# A minibinder against Bradyrhizobium glutamate 5-kinase

The starting design is a 63-residue minibinder that lays two helices against a sequence from Bradyrhizobium glutamate 5-kinase. Structures and binding changes alike are a computational model's predictions, not measurements.

Target: MLAEDLQGDIAELLDDPDYGRKVVLRREVPGTYDETTGATAPATQLSNTTRGLLLGYRDSLVDGTLIKRGDRKCILRVKGMTMSPQETDLLDVFDKTGKVITDTYTVVSFKTGELGGVPYLYTLQVRK

Starting design: EEEDEIRRRFRIIFRLLLIIWKYFQKFMELLKKDGEGPAEAKKELVSMIKELIEIIEDAMDEE

Structure prediction before any mutation:
């Protein structure tokens, strides 16, 4: 499958500690109201650990409205993910050891690269 | 330190170019098929290659 082959090629790139960083994409999911009991369950957190490459935006693209100075582009490894990104998700970026969060970003926008309806790449615009 | 970051950046770009070359060859195989194979598959491959080129451009211009 062409998309899965591309997922593997990108994973090989991002799994290399010289290129990729450990990242966690996370989202709060509100608790569900139970009409039978009248109670609302506590909120839960959905998360996916993957690898990411952070890049800057070209200066020619920085316009102060859609892309602001300081925004980063983050390329995510899709292989093995169960979660797809949404606006307002949080992205934790870890150091090379994978144990210490160096930055946390908010997802401003995202793009999904697909072949035959199968994702091979997520590209995030992230902002602190 | 600065030299290491420059080498890392070029290695990333080079790896992306190799990926592009691999999938460009698949695109050329589609062009050789009589009857055009699905036009959608050709469009998707072009779009994918464009996206990888954009990532390369961002990597080149990050500094």
């Amino acid at each position: 499958m062409l998309a899965e082959d591309l997922q593997g090629d990108i994973a090989e790139l991002l799994d290399d500690p010289d290129y990729g960083r450990k990242v966690v994409l996370r989202r709060e999911v509100p608790g569900t109201y139970d009409e039978t009991t009248g109670a609302t369950a506590p909120a839960t957190q959905l998360s996916n650990t993957t690898r990411g490459l952070l890049l800057g935006y070209r200066d020619s693209l920085v316009d102060g409205t859609l892309i602001k100075r300081g925004d980063r582009k983050c390329i995510l490894r899709v292989k093995g993910m169960t979660m797809s990104p949404q606006e307002t998700d949080l992205l934790d970026v870890f150091d090379k050891t994978g144990k210490v969060i160096t930055d946390t970003y908010t997802v401003v926008s995202f793009k999904t690269g697909e072949l035959g309806g199968v994702p091979y790449l997520y590209t995030l615009q992230v902002r602190k | 330190e600065e030299e290491d970051e420059i080498r890392r950046r070029f290695r990333i770009i080079f790896r992306l170019l190799l990926i592009i070359w691999k999938y460009f060859q698949k695109f050329m195989e589609l062009l050789k098929k009589d009857g055009e194979g699905p036009a959608e598959a050709k469009k998707e491959l072009v779009s994918m290659i464009k996206e990888l080129i954009e990532i390369i451009e961002d990597a080149m211009d990050e500094e």

Binder helix 1 follows the target's helical Leu2, Leu6, Asp9 and Leu13 out to a loop bearing Asp18 and Tyr19. Helix 2 crosses the target's strands, near Leu55, Ile75 and Tyr120. Each round mutates the incumbent, meaning the best binder so far. Below, residues belong to the binder unless marked as the target's.

## Contacts along both helices

Problem: What is the net effect on binding of aspartate in place of Arg15 and lysine in place of Asp58?

Solution: A predicted loss, so the incumbent stays. Arg15, in helix 1, lies against target Leu13 and Tyr19, while Asp58, in helix 2, pairs with target Arg58 and Lys73. The variant has no reliable pose, but lysine would plausibly be repelled by those positive partners.

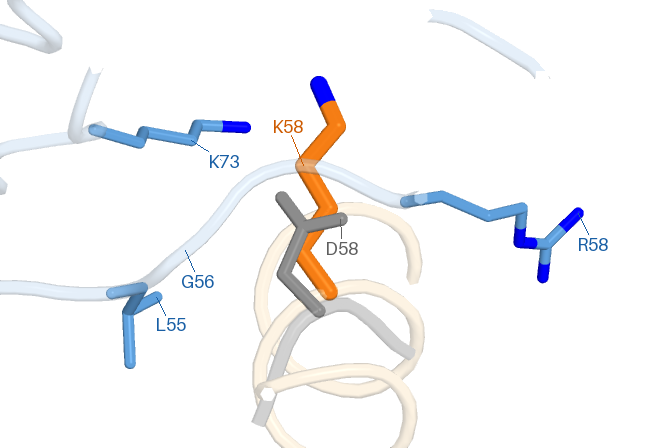
Lysine in place of Asp58 near target Arg58 and Lys73, with the old side chain gray, the new one orange and target residues blue. The close-ups each come from a single predicted structure, whose polar contacts are dashed; the description keeps to bonds found in a majority of the models.

Problem: What would you expect from arginine in place of Glu51 and glycine in place of Glu62?

Solution: Probably no change in predicted binding, and neither is kept. In helix 2, position 51 trades target Leu121 and Thr123 for Gly113 and a hydrogen bond to the Thr112 backbone. Glycine, in the following loop, gives up target Leu55 and a salt bridge to target Arg72, suggesting these contacts are dispensable or offset.

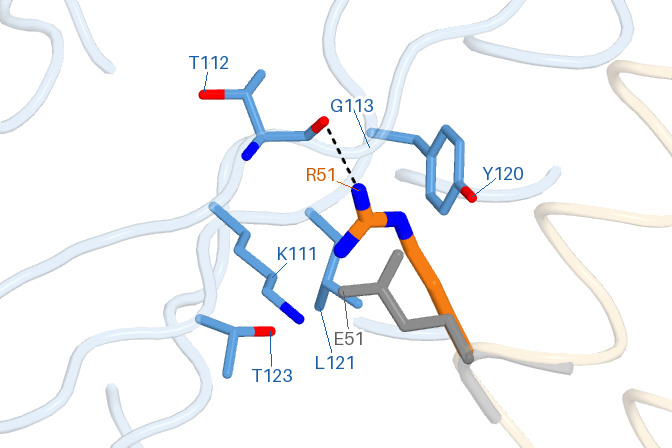
Arginine in place of Glu51, with target Thr112, Gly113, Leu121 and Thr123.

Problem: Would glycine in place of Leu16, with proline in place of Glu57, raise or lower binding?

Solution: Lower it, the model predicts, so both are dropped. Position 16 loses its hold on target Leu13, and position 57 its salt bridge to target Arg58. Arg8 and Arg11 also leave target Tyr19. Glycine and proline both tend to destabilize helices, so either could be responsible.

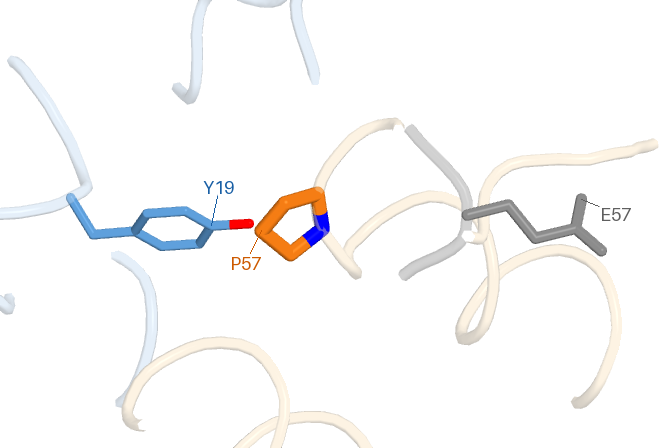
Proline in place of Glu57, with target Tyr19 and the old binder laid onto the new pose.

Problem: What is the net effect of valine in place of Ile12 and phenylalanine in place of Lys22, both in helix 1?

Solution: A computed loss in binding, and the incumbent stands. Ile12 rests on target Tyr19 and Leu53, and Lys22 pairs with target Asp9. No dependable pose emerges, though valine has less reach and phenylalanine cannot form a salt bridge.

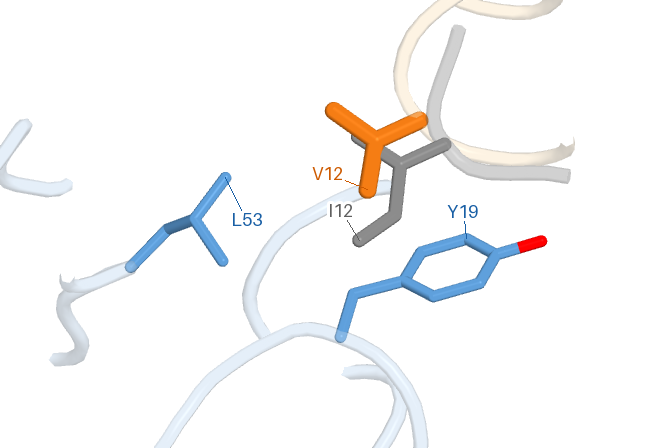
Valine in place of Ile12, with target Tyr19 and Leu53.

Problem: What might lysine in place of Arg8 and glutamine in place of Glu51 do?

Solution: Probably nothing to predicted binding; neither is adopted. In helix 1, position 8 loses target Tyr19 and a hydrogen bond to the target's Asp18 backbone. Lysine still touches that aspartate but nears the like-charged target Lys96. Glutamine keeps target Leu121 and shifts its hydrogen bond from target Thr123 to Tyr120.

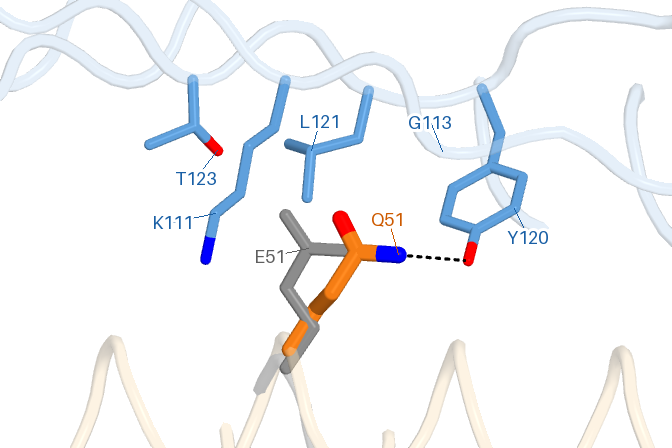
Glutamine in place of Glu51, with target Tyr120, Leu121 and Thr123.

## Helix 1 against the target's helix

Problem: Would leucine in place of Tyr23 raise or lower binding?

Solution: Lower it, according to the prediction, so tyrosine stays. Tyr23 covers target Leu2 and Leu6 while hydrogen bonding to target Asp9 and the Leu6 backbone. The variant's pose is uncertain, but leucine lacks both ring and hydroxyl, which probably suit this partly greasy, partly polar site.

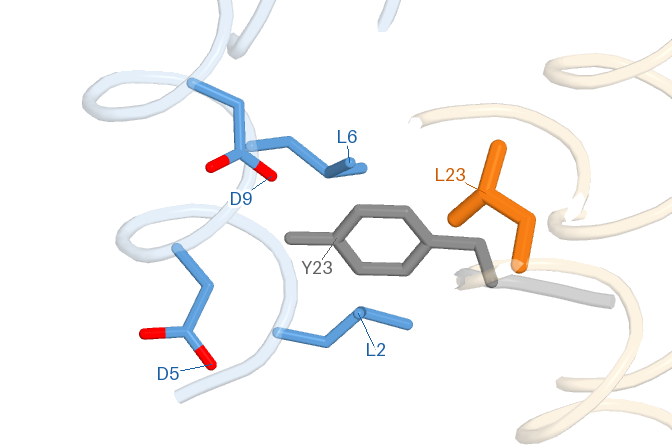
Leucine in place of Tyr23, with target Leu2, Leu6 and Asp9.

Problem: What is the net effect of arginine in place of Lys26?

Solution: No net effect on predicted binding, and lysine remains. Arginine keeps the contact with target Leu2 and adds a salt bridge to target Asp5. Water may compete for this pairing, leaving little benefit.

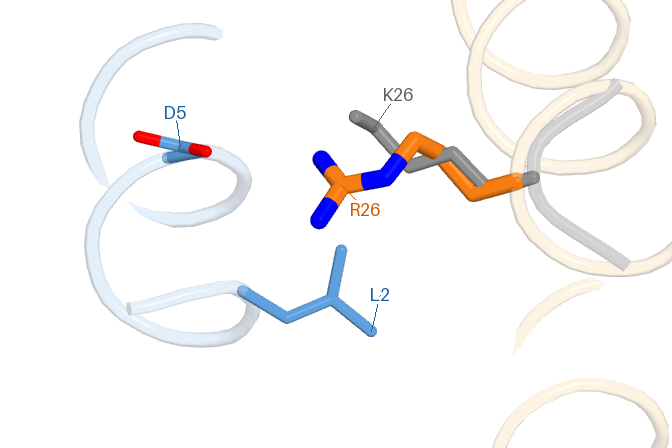
Arginine in place of Lys26, with target Leu2 and Asp5.

## Around target Leu13 and Tyr19

Problem: What would you expect from lysine in place of Arg8 with phenylalanine in place of Ile12?

Solution: Stronger predicted binding, and this becomes the incumbent. Phenylalanine retains target Tyr19 and Leu53 and also reaches Leu13. Lysine leaves target Tyr19 and forms a salt bridge with target Asp18, though Lys96 is close. The ring may fill the hydrophobic patch better, but it is not tested alone.

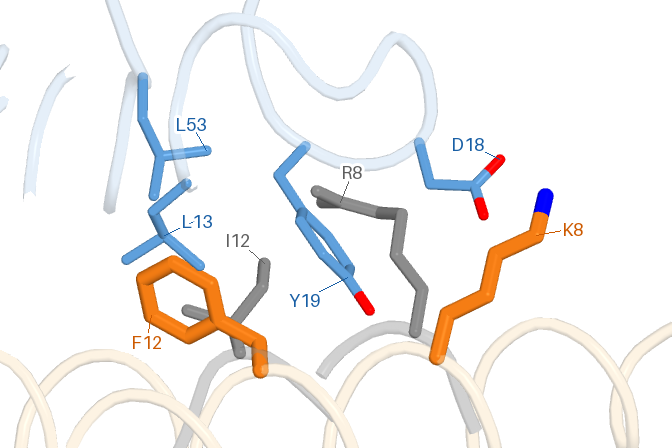
Lysine in place of Arg8 and phenylalanine in place of Ile12, with target Leu13, Asp18, Tyr19 and Leu53.

Problem: Would valine in place of Ala59, in helix 2, raise or lower binding?

Solution: Raise it, the model predicts, and valine is carried forward. Alanine only grazes target Leu55, whereas valine settles against both that leucine and target Tyr19. The extra hydrophobic bulk probably fills a gap, outweighing Lys8's lost salt bridge.

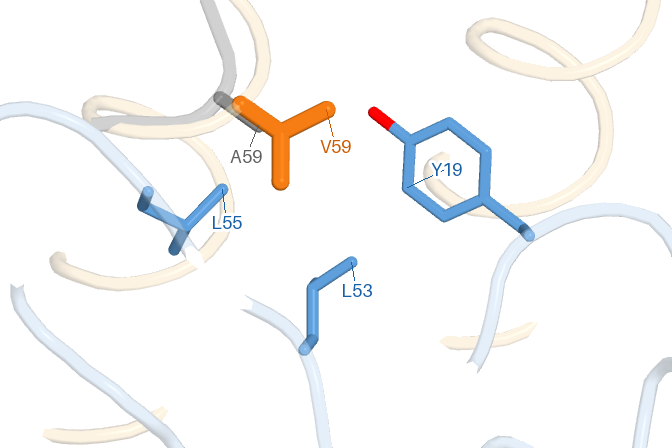
Valine in place of Ala59, with target Tyr19, Leu53 and Leu55.

Problem: What is the net effect of lysine in place of Arg9 and glutamine in place of Glu51?

Solution: No computed change in binding, so both are set aside. In helix 1, position 9 swaps packing against target Tyr19 for a hydrogen bond involving backbone. Glutamine loses hydrogen bonds to target Tyr120 and Thr123 and only brushes that surface, again suggesting position 51 is tolerant.

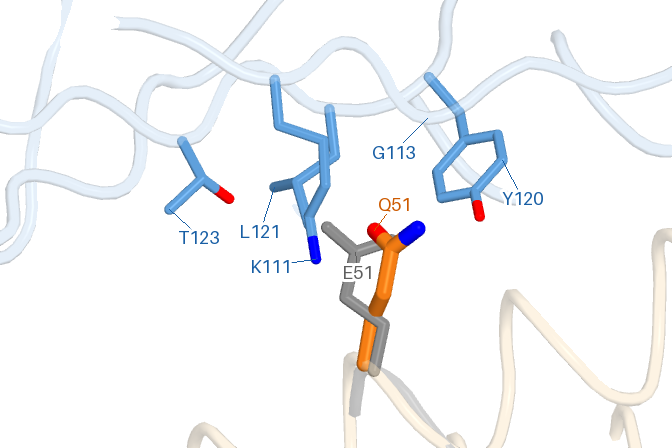
Glutamine in place of Glu51, with target Tyr120, Leu121 and Thr123.

Problem: What might lysine in place of Arg15 and isoleucine in place of Leu16 do?

Solution: Strengthen predicted binding, giving a new incumbent. Both positions still touch target Leu13, and position 15 keeps its salt bridge to target Asp16 but loses a hydrogen bond to the target's Glu12 backbone. Lys8 regains its pairing with target Asp18, while Val59 leaves target Leu55. These small shifts do not clearly explain the gain.

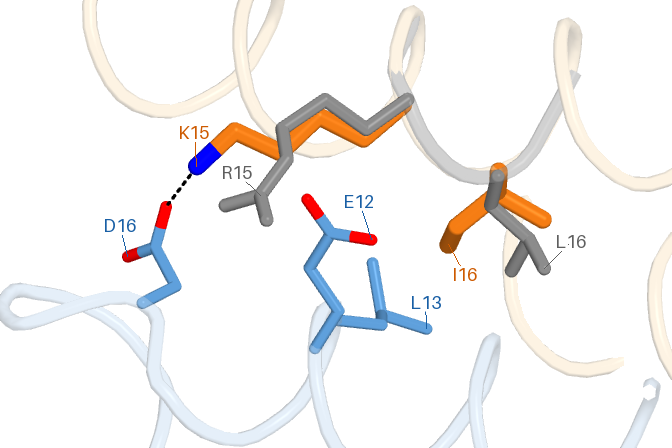
Lysine in place of Arg15 and isoleucine in place of Leu16, with target Glu12, Leu13 and Asp16.

Problem: Would phenylalanine in place of Arg11, with valine in place of Met48, raise or lower binding?

Solution: Neither, by prediction, and the incumbent holds. In helix 1, position 11 forfeits salt bridges to target Asp16 and Asp18. In helix 2, valine keeps target Leu6 and Tyr120 and adds Leu115. The effects may cancel, or both may be small.

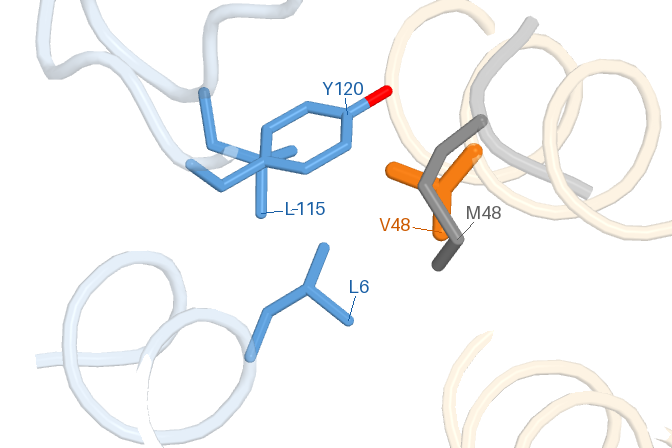
Valine in place of Met48, with target Leu6, Leu115 and Tyr120.

Problem: What is the net effect of lysine in place of Arg9 alone?

Solution: None on predicted binding, so arginine remains. Lysine only skims target Tyr19, where arginine rests against it, so that contact seems to contribute little.

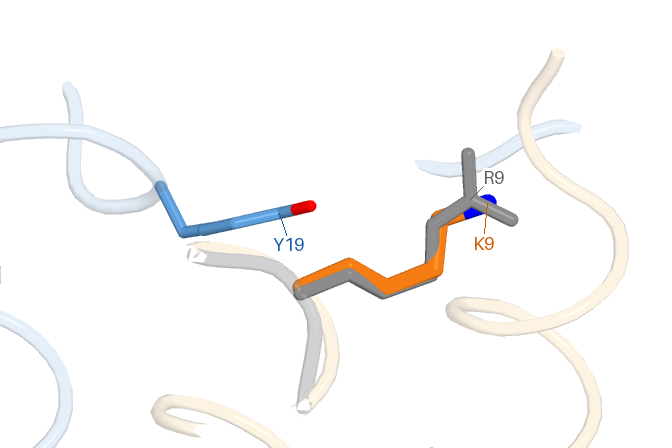
Lysine in place of Arg9, with target Tyr19.

Problem: What would you expect from glutamate in place of Asp4 and alanine in place of Ile19, both in helix 1?

Solution: Much weaker predicted binding, and both are discarded. Position 4 has no lasting target contact either way. Ile19 lies on target Asp9 and Leu13, which alanine fails to reach. That lost packing is the likelier cause, though the mutations are not separated.

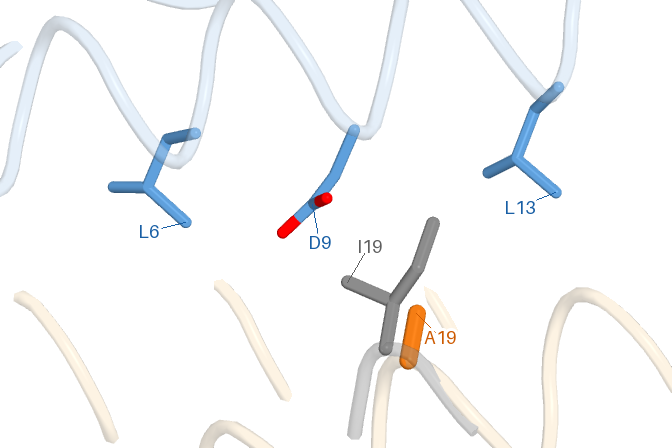
Alanine in place of Ile19, with target Leu6, Asp9 and Leu13.

## Helix 2 and its adjoining loop

Problem: Would isoleucine in place of Glu36, with phenylalanine in place of Met48, raise or lower binding?

Solution: Lower it, in the model, so neither stays. Position 36, in helix 2, makes no consistent target contact before or after. Phenylalanine keeps target Leu6 and Tyr120 and adds Ile10, while Glu51 leaves target Leu121 and Thr123 for Lys111. The contacts do not establish which mutation is responsible.

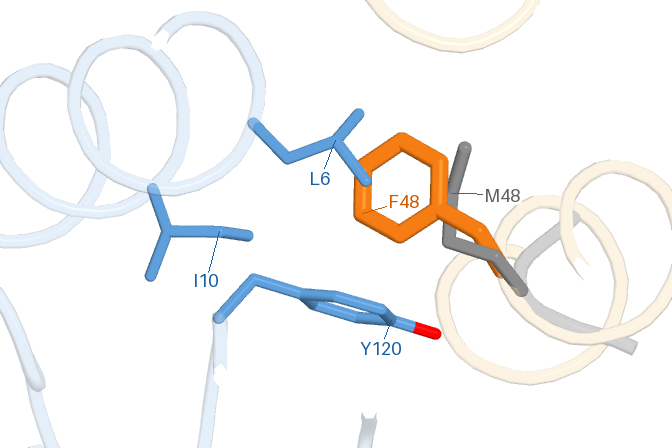
Phenylalanine in place of Met48, with target Leu6, Ile10 and Tyr120.

Problem: What is the net effect of phenylalanine in place of Met48 with methionine in place of Ile55?

Solution: No net change in predicted binding, and the incumbent stays. Phenylalanine again adds target Ile10, and methionine extends from target Ile75 to Leu13 and Leu53, while Lys26 loses target Leu2. The ring can apparently be accommodated with this partner, but the extra packing brings no overall gain.

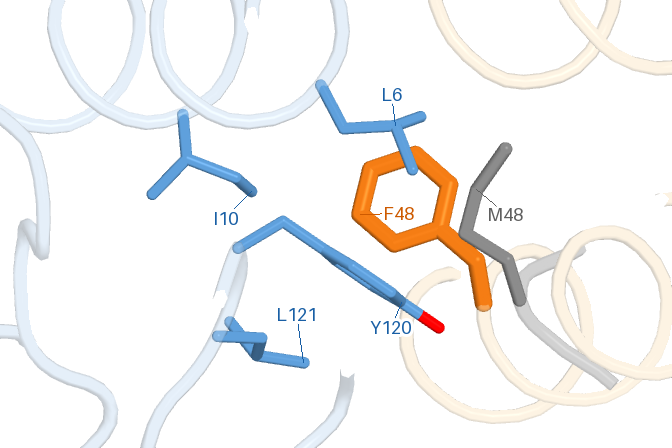
Phenylalanine in place of Met48, with target Leu6, Ile10, Tyr120 and Leu121.

Problem: What might lysine in place of Arg9 and glutamine in place of Glu62 do?

Solution: Probably nothing to predicted binding; neither is kept. Lysine again loosens from target Tyr19. Glutamine stays against target Leu55 but loses a hydrogen bond to the target's Gly56 backbone, so this loop position appears undemanding.

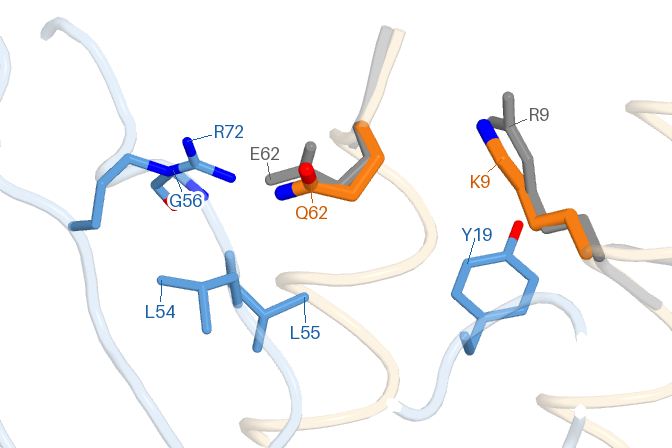
Glutamine in place of Glu62 and lysine in place of Arg9, with target Tyr19, Leu55 and Gly56.

## What the target wants

The best design carries Lys8, Phe12, Lys15, Ile16 and Val59. It is predicted to bind far better than the starting design, with a confidently modelled interface.

Final design: EEEDEIRKRFRFIFKILLIIWKYFQKFMELLKKDGEGPAEAKKELVSMIKELIEIIEDVMDEE

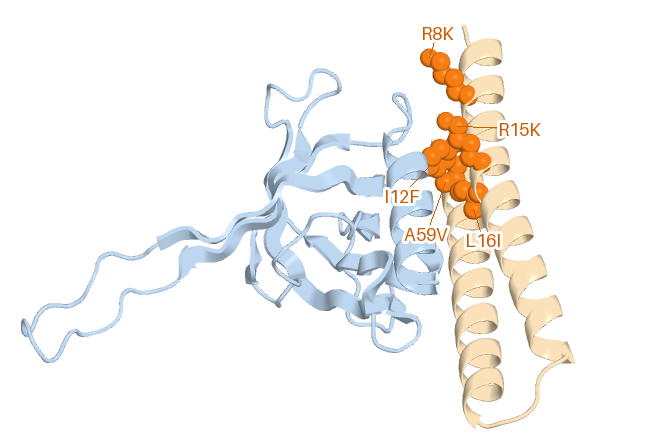
The final complex, with the target pale blue, the binder pale orange and side chains that differ from the start as orange spheres.

The predictions favor hydrophobic coverage of target Leu13, Tyr19 and Leu53, supplied by Phe12, Ile16, Ile19 and Val59, along with Tyr23 against target Leu2, Leu6 and Asp9. Only valine at 59 and tyrosine at 23 are supported by single mutations; the rest is inferred from pairs.

Around this core, the favored design sets positive side chains at 8, 15 and 22 against target aspartates, and acidic ones at 57 and 58 against target Arg58 and Lys73. Positions 48 and 55 are hydrophobic, with no predicted gain from the replacements tried. Positions 9, 26, 51 and 62 tolerate the substitutions tested.

The predictions argue against shrinking 12, 19 or 23, reversing the charges at 15 and 58, stripping the charge from 22, or putting glycine and proline into the contacting helices.